A minibinder for a Halobacteroidaceae phosphoesterase domain

The target was an A-kinase anchor protein 7-like phosphoesterase domain-containing protein from Halobacteroidaceae, possibly a single domain of it. Its site was a mostly helical surface with a hydrophobic centre and a more polar rim. All structures and binding effects described here were computed; none was measured.

Target sequence: MVEPAELDKEVFIVLTLDYDDLTPALKIQESIAEYYNLYEDGQYPELHITLDRINKDSIQQAKKILEKIAKDTQPVPIAISNFECFKLSNSLVLKVDETQALVKLANKIHNQLSTNGLSTIDDYVDWNFHITLVNNHFTDNKISDFEFNTLCSVLDGLESPISTTAKSIEIWQPTLNPEEKQVASFKL

Starting binder, 64 residues: MRRRRRRRRRRLERELARELQREARRFLRRAARNGESYEDRIPELIDFLLKALARYGPRYRRRR

Co-folded model of the target and the binder:
Amino acid sequence: MVEPAELDKEVFIVLTLDYDDLTPALKIQESIAEYYNLYEDGQYPELHITLDRINKDSIQQAKKILEKIAKDTQPVPIAISNFECFKLSNSLVLKVDETQALVKLANKIHNQLSTNGLSTIDDYVDWNFHITLVNNHFTDNKISDFEFNTLCSVLDGLESPISTTAKSIEIWQPTLNPEEKQVASFKL
Amino acid sequence: MRRRRRRRRRRLERELARELQREARRFLRRAARNGESYEDRIPELIDFLLKALARYGPRYRRRR
Repeated sequence: MVEPAELDKEVFIVLTLDYDDLTPALKIQESIAEYYNLYEDGQYPELHITLDRINKDSIQQAKKILEKIAKDTQPVPIAISNFECFKLSNSLVLKVDETQALVKLANKIHNQLSTNGLSTIDDYVDWNFHITLVNNHFTDNKISDFEFNTLCSVLDGLESPISTTAKSIEIWQPTLNPEEKQVASFKL
Repeated sequence: MRRRRRRRRRRLERELARELQREARRFLRRAARNGESYEDRIPELIDFLLKALARYGPRYRRRR
């Protein structure tokens, strides 16, 4: 069972994606974010896949682990399948298929982080790979439960197949500020 | 009286959701009949749903 992130203490281990393949997802994100005026100055959250979480104090040790993994890893094909709704956080996401290549990379990262006591995720077998389109984080104009549930009555489970490629492993702080977000980057 | 208002509000909310579901299905059937790629029409479906929500939503927000 995965606990919510502690945003003041934790950072995220993420896969970045080839944006050239994400035009439909970006249009969906823009339409919903603009309708609800969620993000200032059009600074939408970058689309990504979160693989793990660590405490901020662990960043330097995690960098060493991730650098070695990235050197031995080729870019990973990513298959997006359908919309999914997380009602506790009013998050609309795109579900990512658990392909062999993605699962192998994710498990390699988590096992090495966990063996060194760095990962804050205790039960990784339940990890849901997804790409968040919108949620109520980082906004004062939260989507109401009524409107979110209404959208989800149509969208939850609706197929939206998209193919892209994971091109780097990065460490991100939980912020929309582009100058502060990326702490480390390791190209695949 | 409050229980009666809550039952009516929940009933109306379910009716709105069903209306939007029906409109979404009509939209997707029309796109399929026209030979349009389903994947290319998803962003347009989202815009369609948001416009429909804007049109129907005020009926449920102005309850007195």

Initially, the binder's first helix lay against target Phe146, Thr150 and Val154. Its second helix set Ile42, Pro43, Ile46, Leu49, Leu50 and Leu53 against a patch that included target Ile28, Ile32, Tyr35, Leu151 and Leu155. Each mutant was made from, and compared with, the best design so far, called the template.

1. Y38Q/L49M was expected to leave the complex about as stable as before, so the template was retained. Binder Gln38 preserved the tyrosine's hydrogen bond to the backbone of target Glu159 but lost its packing there. Binder Met49 still touched target Val154 and exchanged Leu155 for Leu151, suggesting that one hydrophobic side chain could stand in for another.

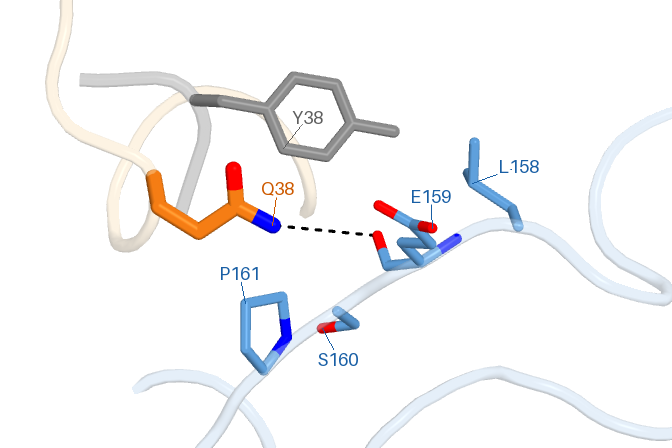
Y38Q beside target Leu158 to Pro161, with the old side chain gray, the new one orange and target residues blue. Dashes in these pictures mark polar contacts in a single prediction; the discussion ignores those that don't recur across predictions.

2. P43I/L49A was flagged as probably looser than the template and was discarded. Binder Pro43 had rested on target Pro24, Lys27 and Ile28, and binder Leu49 on target Val154 and Leu155. The mutant could not be placed reliably, so crowding by isoleucine and lost hydrophobic cover with alanine remained conjectures.

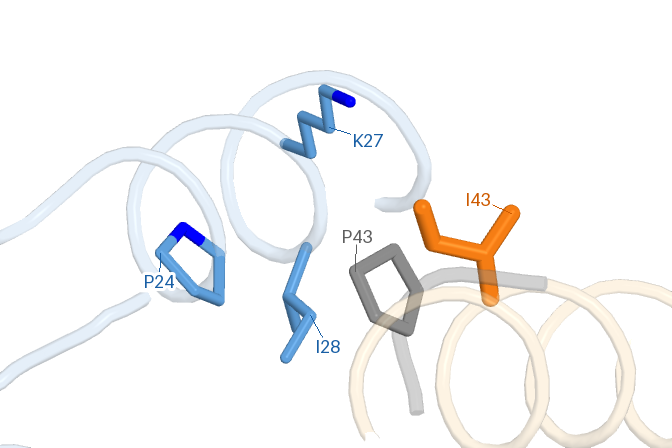
P43I beside target Pro24, Lys27 and Ile28.

3. For L16I/G57A, predicted binding was up, and this mutant became the template. Binder Ile16 kept the leucine's contact with target Phe146 but not with Thr150. In the binder's loop, Ala57 reached the same ring, whereas glycine had lacked a steady partner. The added methyl group may have helped bury Phe146, although neither replacement was tested alone.

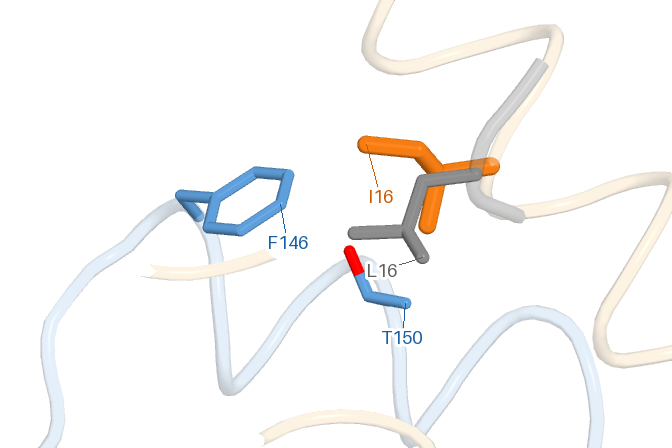
L16I beside target Phe146 and Thr150.

4. Once E13A/I16G/Q21R/R62N was made, the binder was predicted to grip more loosely than the template, which was kept. Binder Ala13 still met target Phe146, but Gly16 did not. Binder Arg21 bonded to the target backbone at Asp156 instead of Ser153, and Asn62 gave up only glancing contacts. The binder also shifted position. Glycine, which removes packing surface and destabilizes helices, was a plausible but unproven cause.

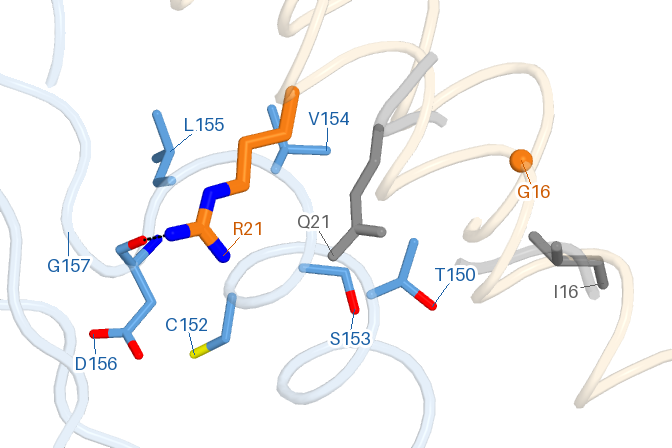
Q21R and I16G beside target Thr150 and Cys152 to Gly157.

5. The L50K/L53Y mutant was modelled as a far worse binder than the template and was dropped. Binder Leu50 had nestled among target Ser31, Ile32, Tyr35, Tyr36 and Leu151, with binder Leu53 against target Thr150 and Leu151. No dependable arrangement emerged for the mutant. A buried charge, a bulky ring or both may have been incompatible with this largely nonpolar surface.

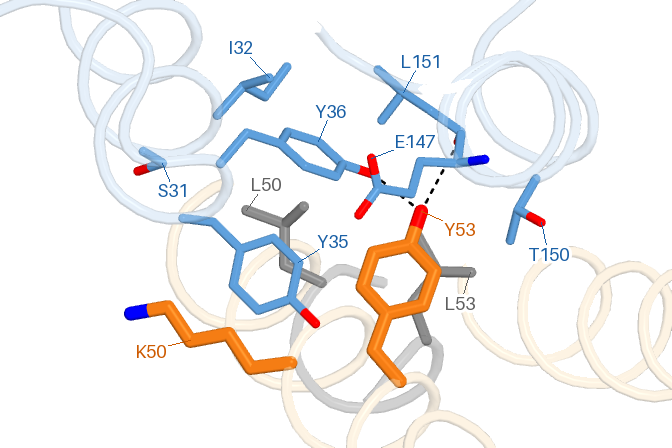
L50K and L53Y amid target Ile32, Tyr35, Thr150 and Leu151.

6. E13Q/R41A was expected to strengthen the complex, and both replacements were carried forward. Binder Glu13 had simply leaned on target Phe146; Gln13 also packed against target Thr150 and hydrogen-bonded to it. An amide can donate hydrogen bonds and is easier to bury than a carboxylate, which may explain the gain. Binder position 41 had no steady contact either way, though an indirect contribution was possible.

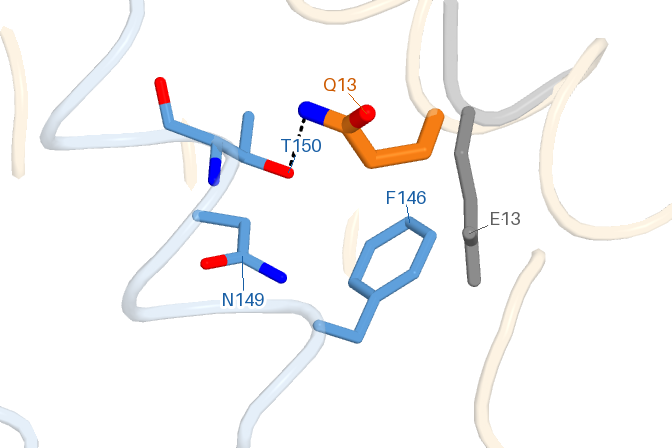
E13Q beside target Phe146, Asn149 and Thr150.

7. Y38I/L50V was predicted to be looser than the template and was set aside. Binder Ile38 retained target Pro161 but lost Glu159, while binder Val50 kept target Tyr35 and traded Ser31 and Ile32 for Leu151. Hydrogen bonds from binder Gln13 to target Thr150 and binder Asp47 to target Ser31 also vanished. The contacts did not reveal which change mattered.

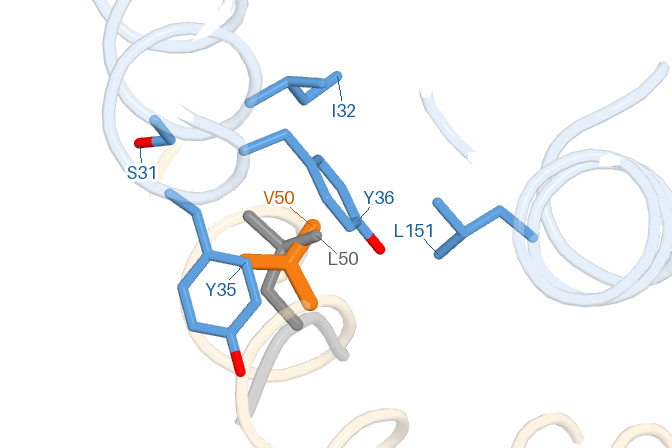
L50V amid target Ser31, Ile32, Tyr35, Tyr36 and Leu151.

8. For R9W/D47E/Y60L/R63G, computed binding was essentially flat, and the template stood. Binder Trp9 lay against target Phe146, which arginine had only grazed, and binder Leu60 maintained the tyrosine's contact with that ring. However, binder Ile16 lost Phe146, and binder Glu47 lacked the aspartate's hydrogen bond to target Ser31. Binder position 63 stayed unengaged. Gains and losses may have cancelled.

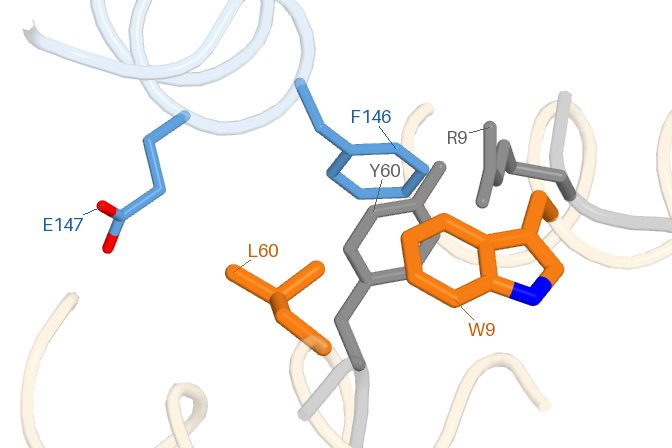
Y60L and R9W beside target Phe146 and Glu147.

9. With Q13L/Q21E in place, the binder was expected to grip far more loosely than the template, and the pair was rejected. Binder Leu13 touched target Phe146 but no longer Thr150. Binder Glu21 lost the hydrogen bond to the backbone of target Ser153 and merely brushed Val154. Neither new side chain could donate a hydrogen bond, and a negative charge near target Asp156 may have added a penalty.

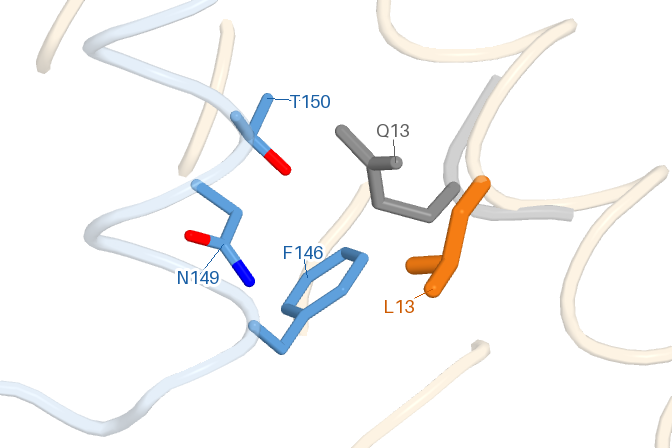
Q13L beside target Phe146, Asn149 and Thr150.

10. The E39T/L50M/L53P/R63Q mutant was a far worse predicted binder than the template and was abandoned. Binder Glu39 had touched target Pro24, and the two leucines had covered the site's helices; binder Arg63 had no regular partner. No trustworthy model of the new complex resulted. Proline at position 53 was the likeliest suspect, because it interrupts a helix's backbone hydrogen bonding.

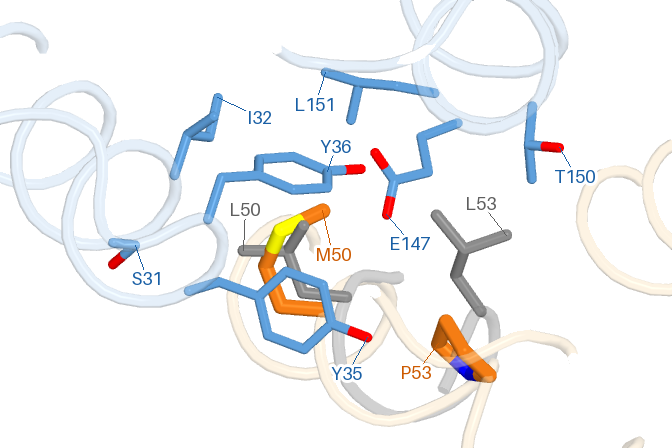
L50M and L53P amid target Ile32, Tyr35, Glu147 and Thr150.

11. Q13E/Y60F was expected to weaken the complex, leaving the template unchanged. Binder Phe60 met target Phe146 as tyrosine had, but restoring binder Glu13 removed both packing and hydrogen bonding with target Thr150. Together with mutants 6 and 9, this suggested a preference for glutamine at position 13, although the missing tyrosine hydroxyl could also have counted.

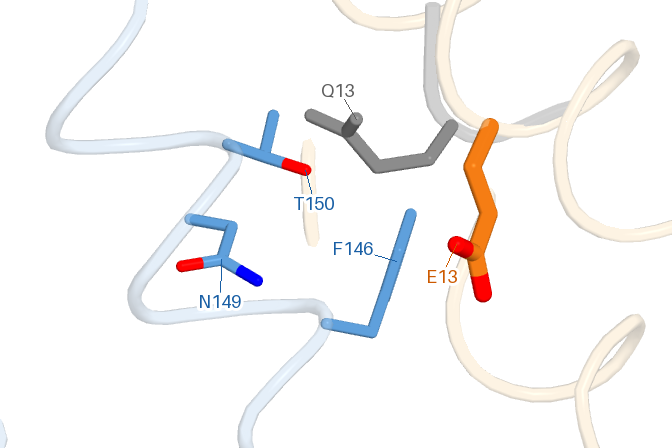
Q13E beside target Phe146, Asn149 and Thr150.

12. Q21Y/Y38H was flagged as probably indistinguishable from the template and was not adopted. Binder His38 preserved the hydrogen bond to the backbone of target Glu159 but shed the tyrosine's packing. Binder Tyr21 stayed on target Val154 without bonding to Ser153, and binder Gln13 gained target Asn149. The Ser153 bond therefore seemed dispensable in this setting.

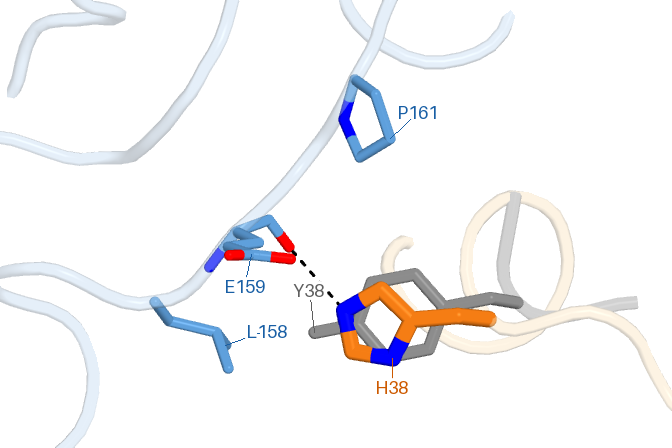
Y38H beside target Leu158, Glu159 and Pro161.

13. For E39Q/L45F, predicted binding was down, so the template was kept. Binder Gln39 touched target Pro24 as glutamate had. Binder Phe45 pressed on target Val154 and Leu158, where leucine had only skimmed Leu158, while binder Gln21 lost Val154. The ring may have displaced a useful neighbour, but the contacts gave no clear explanation.

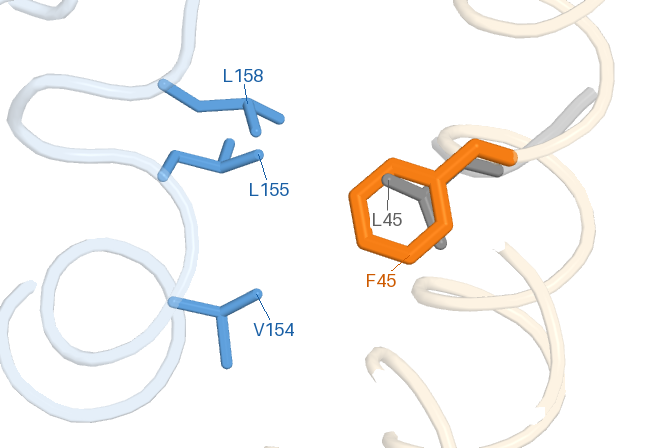
L45F beside target Val154, Leu155 and Leu158.

14. Once L20R/I46V was made, the modelled grip was far looser than the template's, and the mutant was discarded. Binder Arg20, replacing a marginally engaged leucine, bonded to the target backbone at Val154 and Asp156, but binder Gln21 lost its Ser153 bond and Val154 packing. Binder Val46 retained target Ile28, Ile32 and Phe83 but fell short of Leu155. The new polar bonds apparently could not repay the disturbed hydrophobic packing.

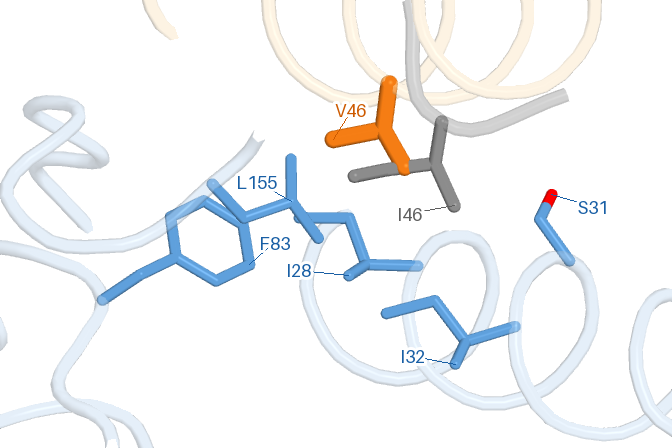
I46V amid target Ile28, Ile32, Phe83 and Leu155.

15. The Q21R/Y38L/L50V/A54G mutant was predicted to be a better binder than the template, and replaced it. Binder Arg21 maintained the backbone bond to target Ser153, and binder Leu38 covered target Glu159 and Pro161 without the tyrosine's hydrogen bond. Binder Val50 left target Ser31 and Ile32 for Tyr36 and Leu151 while keeping Tyr35, which binder Gly54 now scarcely reached. Elsewhere, binder Leu12 and Leu20 gained target Phe146 and Val154, respectively, and binder Gln13 bonded to the Phe146 backbone. Q21R and L50V had both appeared in losing mutants, so their value presumably depended on the accompanying replacements.

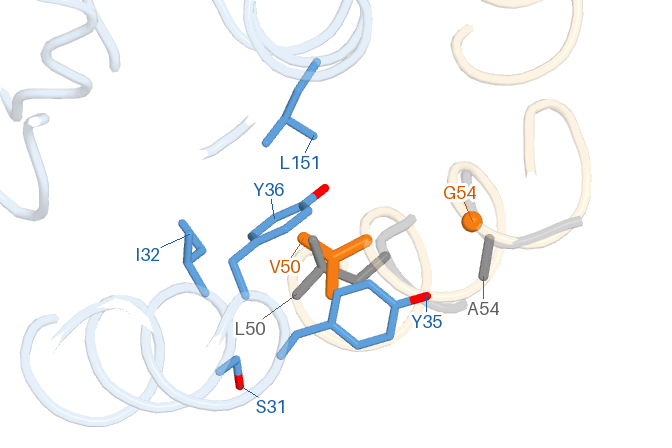
L50V and A54G amid target Ser31, Ile32, Tyr35, Tyr36 and Leu151.

Mutant 15 was the best design overall. It carried E13Q/L16I/Q21R/Y38L/R41A/L50V/A54G/G57A and was predicted to bind far better than the start, through a confidently modelled interface.

Final sequence: MRRRRRRRRRRLQREIARELRREARRFLRRAARNGESLEDAIPELIDFLVKALGRYAPRYRRRR

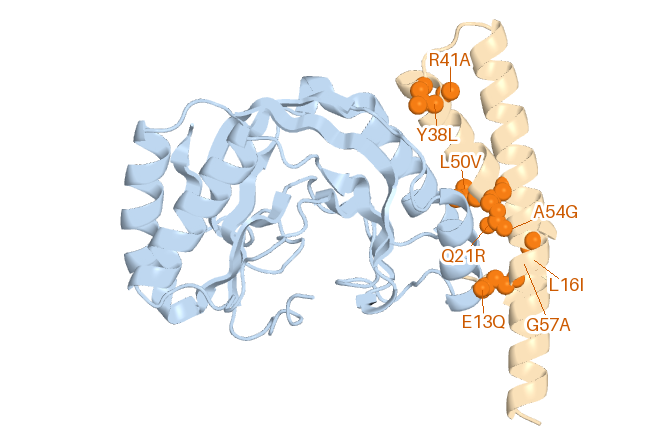
The final complex, with the target pale blue, the binder pale orange and side chains that differ from the start as orange spheres.

The predictions favored a binder that surrounded target Phe146 with nonpolar surface, here from Leu12, Ile16, Ala57 and Tyr60, and offered it a neighbouring neutral amide, Gln13. They also favored a hydrophobic face on the second helix: binder Ile42, Pro43 and Ile46 around target Ile28, and aliphatic residues at 50 and 53 by target Tyr35 and Leu151. The rim was more permissive. Glutamine, arginine or tyrosine could serve at binder position 21, beside target Val154, while position 38 accepted either a hydrogen-bonding side chain or a leucine against target Glu159.

The changes to avoid were new charges at binder positions 13, 20 and 50, glutamate at 21, glycine at 16, proline or tyrosine at 53, smaller side chains at 46 and 49, and larger ones at 43 and 45. Each was tested only in combination, so these preferences remained inferences from predicted binding.